# A nanobody at the surface of holo-[acyl-carrier-protein] synthase

## The starting design

The starting design is a 119-residue nanobody (VHH) modelled against holo-[acyl-carrier-protein] synthase from Betaproteobacteria.

Target sequence: MIFGIGTDAIEIARIEAAVTRHGERFIARILGPRERAVHARRAAQSRTRGTMYLATRFAGKEAIAKAIGLGMNAPMHWHAAEIVNTDSGKPEVVADSGLGAFLAERGLRLHVSVSDSETLALAYAVAEAV

Starting nanobody: QVQLVESGGGLVQAGGSLRLSCAASGSIFGVINMGWYRQAPGKQRELVAAISSGGNTNYADSVKGRFTISRDNAKNTVYLQMNSLKPGDTAVYYCNLVKEVGNILLAYWGQGTQVTVSS

Here is the predicted structure of the unmutated complex.
């Protein structure tokens, strides 16, 4: 049963502008420690790959926030959910204790998909009641 | 619940070695990843090394060739062998574990152990 869905789209240029203005502070605000490790590798390949990674996680967390009905309100926040790829390349959500408790109390599983183009990052999230 | 206990930190001269240990106890079924992160004063917490349940390892570029992560499956313990230590390696080192509980991936953190490298 679907509890909720969320989508988000963000212009990559807006993310680039935020990184230019705020630097590492912005990146660290959005990305948790696992995501920062991946971001560092992507950014070492090119600035564009780093920015695209950041944009997809920004959009992904907004989509998750909508799917669970909280927005960016506790227990949902930027580091509460980390979007990481498994060995298969499928994105998975790693939750902190606060978000984890919220999901468990409601019997929810999160699904997330992210995509990007030259100009947009897109995310789609489903909260599945199990 | 999962409890993570770090040990092995301390003061060491540049060029020296330390071995960190992190023992996981409690509800440890479904662990998919364990690793080490570090945080220096005024800096963000960053990956040092991680090891999956399948044995795949991942290292920060700054520690490759100097640090080695390993896992003792029988003891549910992960180790970080740190060789050729530099003053820039000075930080609090945190153990981290991710496990599957039901249909949710949960992250757990240790309290941290201080590593200080003097020049």
């Amino acid at each position: 049963m679907i509890f909720g869905i969320g989508t988000d789209a963000i212009e990559i240029a807006r993310i680039e502008a935020a990184v230019t203005r705020h630097g590492e502070r912005f990146i660290a605000r959005i990305l948790g420690p696992r995501e920062r490790a991946v971001h560092a590798r992507r950014a070492a390949q090119s600035r564009t790959r780093g920015t695209m990674y950041l944009a997809t996680r920004f959009a992904g967390k907004e989509a998750i926030a909508k799917a669970i009905g909280l927005g960016m309100n506790a227990p949902m926040h930027w580091h509460a959910a980390e979007i990481v790829n498994t060995d298969s390349g499928k994105p998975e959500v790693v939750a902190d204790s606060g978000l984890g408790a919220f999901l468990a109390e409601r019997g929810l599983r999160l699904h997330v998909s992210v995509s990007d183009s030259e100009t947009l990052a897109l995310a789609y999230a489903v909260a599945e009641a199990v | 619940q999962v409890q993570l206990v770090e040990s092995g930190g301390g003061l060491v001269q540049a060029g020296g070695s330390l071995r960190l240990s992190c023992a996981a106890s409690g509800s440890i079924f479904g662990v998919i990843n364990m690793g080490w992160y570090r945080q220096a004063p005024g800096k963000q917490r960053e990956l040092v090394a991680a090891i999956s349940s399948g044995g795949n390892t991942n290292y920060a570029d700054s520690v490759k060739g100097r640090f080695t992560i390993s896992r003792d499956n029988a003891k549910n313990t992960v180790y970080l062998q740190m060789n050729s230590l530099k003053p820039g390696d000075t930080a609090v080192y945190y153990c981290n574990l991710v496990k599957e509980v039901g249909n949710i991936l949960l992250a757990y953190w240790g309290q941290g152990t201080q590593v200080t490298v003097s020049s």

Residues are numbered sequentially along each chain, without an antibody numbering scheme. All structures are computed, and each change in binding reflects a prediction of the variant's interface rather than a measurement.

The nanobody's CDR3 lies along a target strand. Its Leu105 and Ala107 form backbone hydrogen bonds with target Ala95, while its Val98 and Leu105 rest on target Val94. Also in CDR3, Asn96 hydrogen-bonds to target Arg34, Asn103 lies against target Arg109, and Ile104 meets the helical target residues Leu103 and Ala104. From the framework, Tyr37 and Trp109 cover target Pro33, Gln44 touches target Ala28 and Arg36, and Leu47 touches target Ala37.

## CDR3 near the target's Gly100 helix and Arg109

Once I104V is introduced in trial 1, the nanobody is predicted to be neither a tighter nor a weaker binder. Valine, one carbon shorter than isoleucine, keeps the CDR3 contact with target Leu103 but gives up Ala104. That carbon appears dispensable, and the starting design is retained.

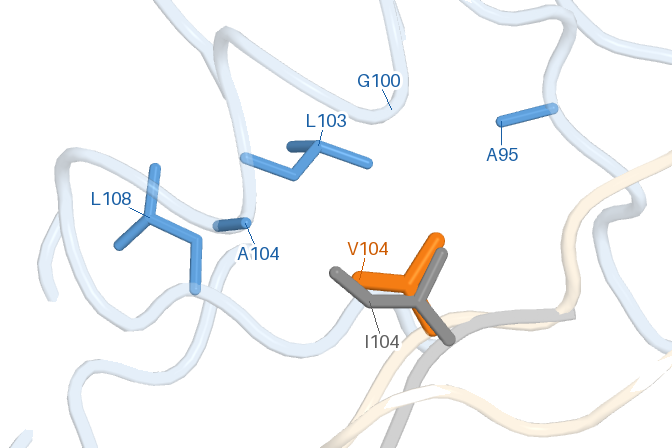
Close-up of I104V near target Leu103 and Ala104, with the old side chain gray, the new one orange and target residues blue. The close-ups each come from a single predicted structure, whose polar contacts are dashed; the description keeps to bonds found in a majority of the models.

Per the model, L106I in trial 2 probably enhances recognition of the target. The original CDR3 leucine only grazes target Val94, Ala95, Asp96 and Gly100, whereas isoleucine settles against Gly100. Glycine leaves the helix backbone exposed, and a side chain that branches close to its own backbone may fit there more snugly. Although framework Leu47 loses its contact with target Ala37, this variant becomes the best design so far.

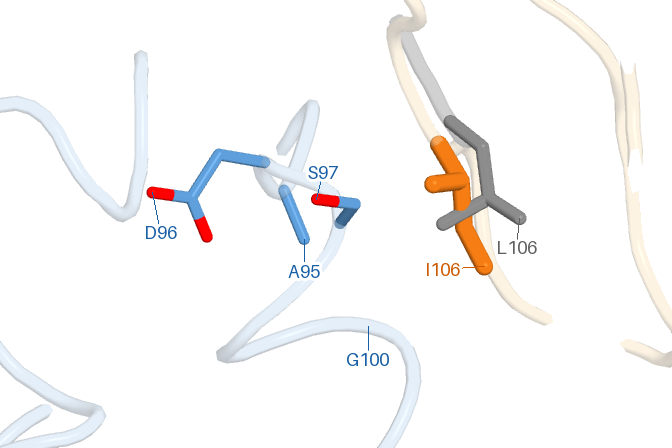
Close-up of L106I with target Ala95, Asp96, Ser97 and Gly100.

If N103E is made, as in trial 3, binding is likely to be comparable to that of the best design so far. Glutamate lies against target Arg109 as asparagine does and adds a salt bridge to it. The cost of stripping water from both charges may cancel the attraction, and the mutation is not kept.

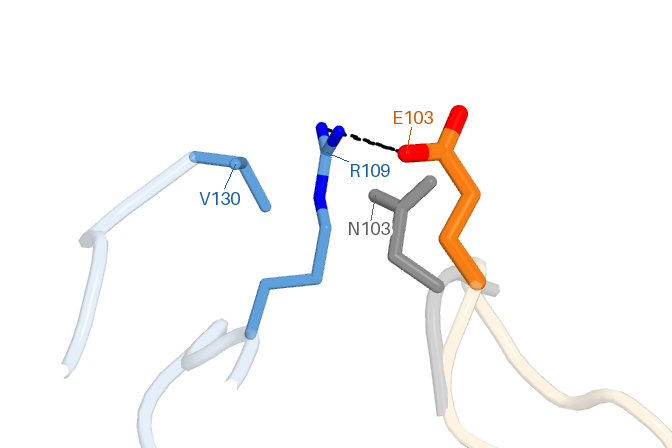
Close-up of N103E with target Arg109 and Val130.

## CDR3 around the target strand and Arg34

Trial 4 evaluates N96R/I106E, and the predicted effect on binding is strongly unfavorable. No reliable pose emerges, so any explanation rests on the earlier contacts. Arginine replaces the nanobody's hydrogen-bond partner for target Arg34 with a bulky like charge, while glutamate puts a charge where isoleucine lay against target Gly100. Either or both could be responsible, and the pair is discarded.

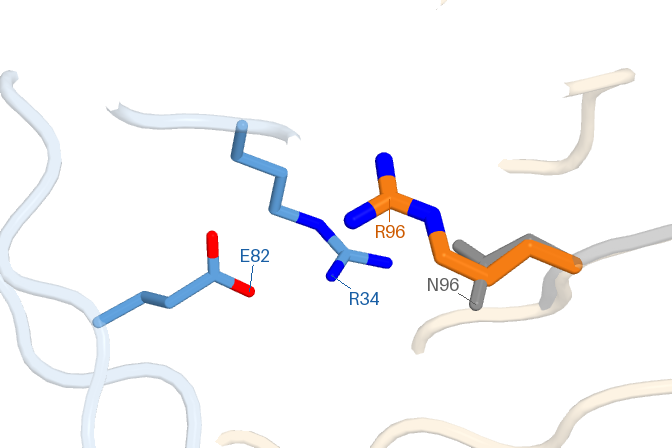
Close-up of N96R, overlaid on the earlier design's pose, with target Arg34 and Glu82.

With L105Q in trial 5, the modelled association with the target seems to hold. Glutamine preserves the contact with target Val94 and the backbone bond to Ala95, and it hydrogen-bonds to target Glu92 where leucine simply leaned on it. This CDR3 position evidently tolerates a polar side chain, but Leu105 stays.

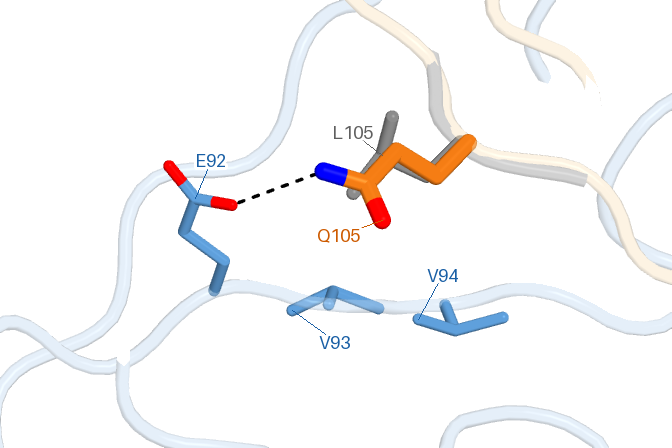
Close-up of L105Q with target Glu92, Val93 and Val94.

Once A107P is introduced in trial 6, the nanobody is predicted to be a far weaker binder. The original alanine pairs with target Ala95 through its backbone, while the variant cannot be placed with confidence. Proline lacks an amide hydrogen and constrains the chain, so it plausibly disrupts this pairing. It is not adopted.

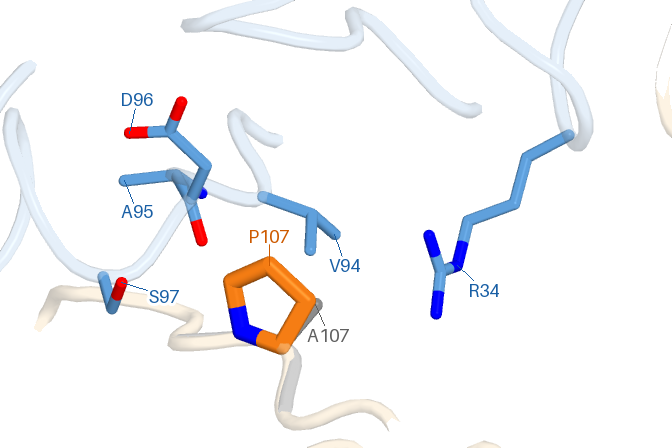
Close-up of A107P, overlaid on the earlier design's pose, with target Arg34, Val94 and Ala95.

Per the model, I104H in trial 7 probably impairs recognition severely. The variant has no dependable bound arrangement. A wider, more polar imidazole ring may be unable to occupy the nonpolar spot that isoleucine fills against target Leu103 and Ala104, and Ile104 is retained.

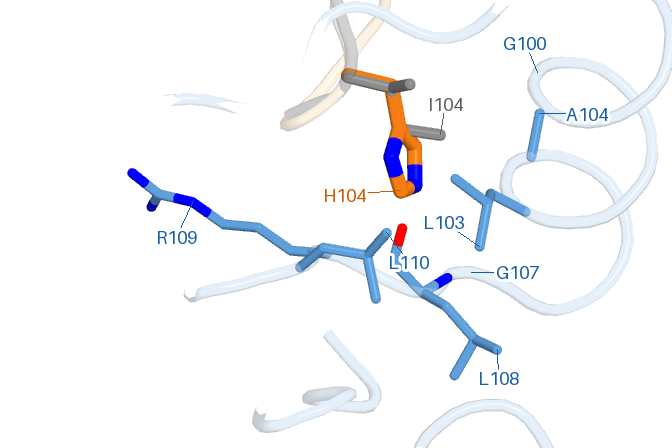
Close-up of I104H, overlaid on the earlier design's pose, with target Gly100, Leu103, Ala104 and Leu108.

If A107S is made, as in trial 8, binding is likely to be better. Serine keeps alanine's backbone bond to target Ala95 and gains a hydrogen bond to target Arg34. Its hydroxyl probably gives the arginine another partner while adding little bulk. The best design so far now carries L106I/A107S.

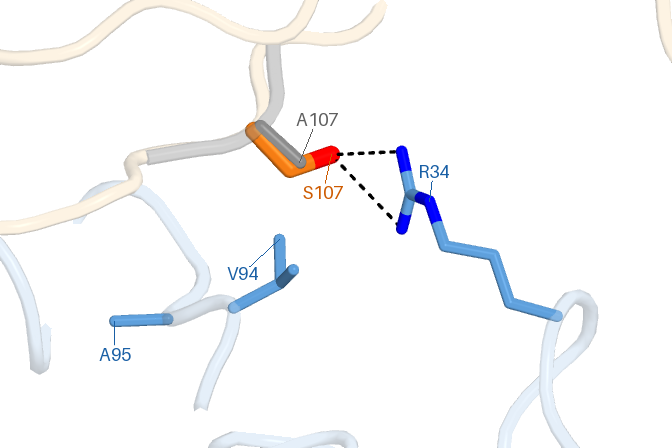
Close-up of A107S with target Arg34, Val94 and Ala95.

## CDR2 and the CDR3 contact surface

Trial 9 evaluates N58E, and the prediction for binding is neutral. In CDR2, Asn58 has no persistent target contact, whereas glutamate forms a salt bridge with target Arg41. This peripheral pair may be too exposed to water to contribute much, and it is not carried forward.

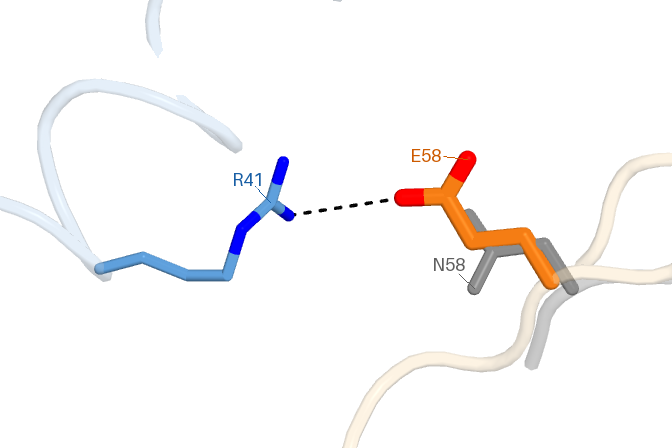
Close-up of N58E with target Arg41.

With I104L/S107I in trial 10, the modelled association seems to deteriorate sharply. No trustworthy pose is found. Leucine shifts the branch point of the side chain facing target Leu103 and Ala104, while isoleucine removes the hydroxyl that bonded to target Arg34 and may crowd the pairing with Ala95. The two effects cannot be separated, and neither mutation is kept.

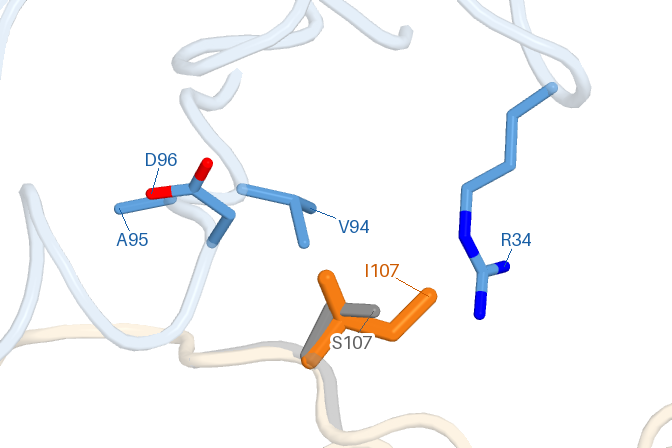
Close-up of S107I with target Arg34, Val94, Ala95 and Asp96.

Once N103M is introduced in trial 11, predicted binding is neither tighter nor weaker. Methionine rests on target Arg109 just as asparagine does, suggesting that this CDR3 contact does not need a polar group. The best design so far is unchanged.

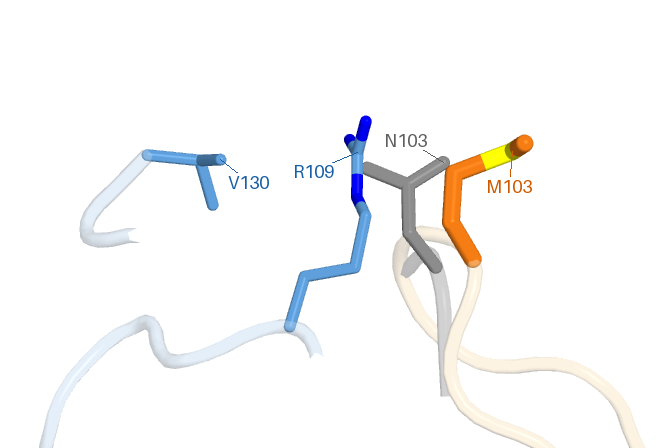
Close-up of N103M with target Arg109 and Val130.

Per the model, N103Y in trial 12 probably leaves recognition intact. Tyrosine keeps the contact with target Arg109 and also reaches target Val130. Amide, acidic, flexible nonpolar and aromatic side chains all fare alike here, which points to a permissive edge of the interface. Asn103 remains.

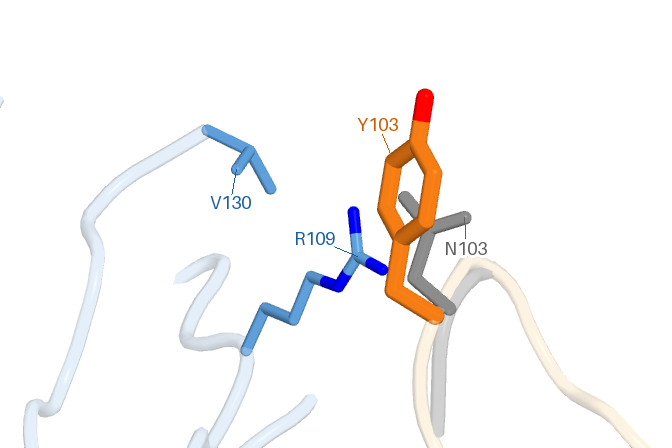
Close-up of N103Y with target Arg109 and Val130.

If I104V/L105I is made, as in trial 13, binding is likely to be better. Both positions keep their partners: Val104 meets target Leu103 and Ala104, and Ile105 rests on target Val94 and bonds to the Ala95 backbone. Elsewhere, nanobody Asn103 gains target Val130, while nanobody Val98 leaves target Val94. These shifts do not clearly explain the gain, though β-branched isoleucine may favor an extended backbone beside the strand. I104V alone was neutral in an earlier background and L105I is untested alone, so the credit goes to the pair, which joins the best design so far.

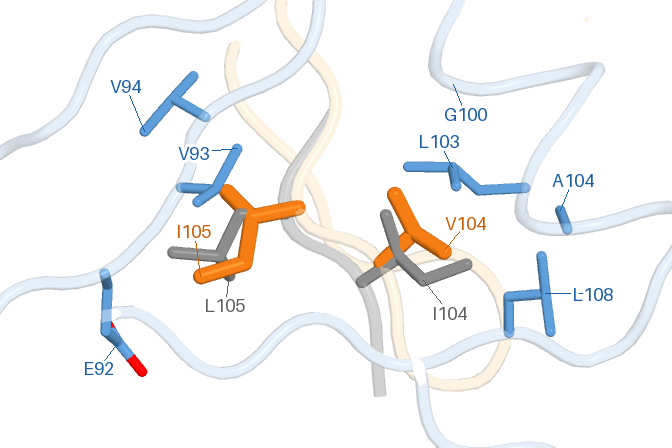
Close-up of I104V/L105I with target Glu92, Val94, Leu103 and Ala104.

## CDR1 and CDR2

Trial 14 evaluates G30N, and the predicted effect on binding is neutral. Neither glycine nor asparagine at this CDR1 position makes lasting contact with the target. A backbone hydrogen bond appears between nanobody Ser107 and target Ser97 without evident benefit, and Gly30 is kept.

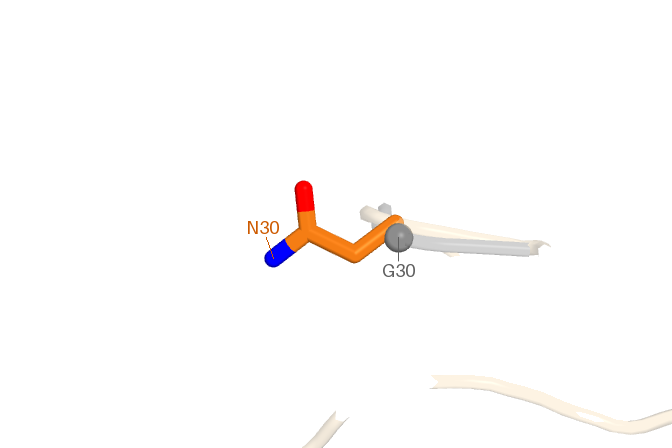
Close-up of G30N, with no target residue near enough to be drawn.

With N58E, revisited in trial 15 on the updated design, the modelled association seems to hold. Where asparagine has no stable partner, glutamate now only brushes target Arg41. The earlier salt bridge thus looks unreliable, and the mutation is again left out.

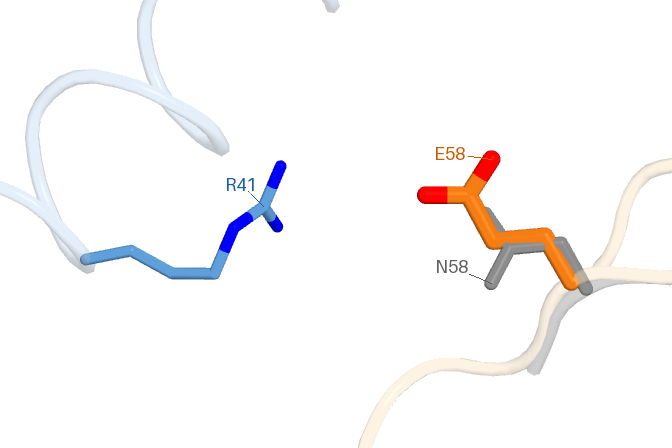
Close-up of N58E with target Arg41.

## The interface as a whole

The best design overall comes from trial 13 and carries I104V/L105I/L106I/A107S. It is predicted to bind far better than the starting design, with a confidently modelled interface.

Final nanobody: QVQLVESGGGLVQAGGSLRLSCAASGSIFGVINMGWYRQAPGKQRELVAAISSGGNTNYADSVKGRFTISRDNAKNTVYLQMNSLKPGDTAVYYCNLVKEVGNVIISYWGQGTQVTVSS

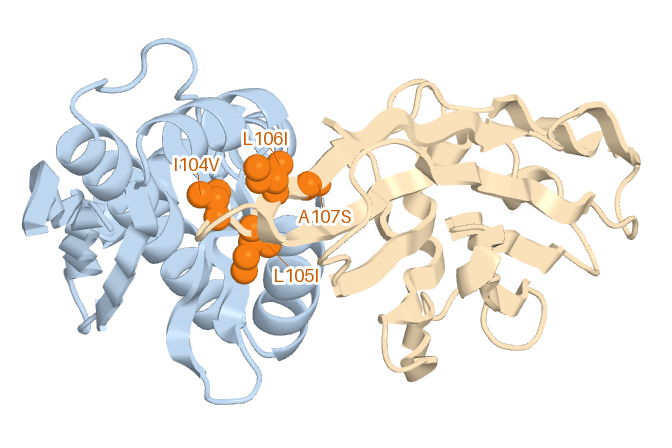
The final complex, with the target pale blue, the nanobody pale orange and side chains that differ from the start shown as orange spheres.

The predictions favor a CDR3 whose backbone pairs with target Ala95 through positions 105 and 107. They prefer β-branched nonpolar side chains along this stretch: valine or isoleucine at 104 against target Leu103 and Ala104, isoleucine at 105 on target Val94 (alongside Val104), and isoleucine at 106 on target Gly100. Target Arg34 is well served by small, neutral hydrogen-bonding residues, here Asn96 and Ser107. Around this core, nanobody Tyr108 rests on target Ser97, while framework Tyr37, Gln44, Arg45 and Trp109 cover target Ala28, Pro33 and Arg36. These supporting residues were not varied.

Position 103 accepts diverse side chains, and neither the CDR1 mutation nor added salt bridges to target Arg41 or Arg109 bring a predicted gain. The predictions argue against proline at 107 and histidine at 104, and against the combinations N96R/I106E and I104L/S107I, whose individual effects remain unresolved.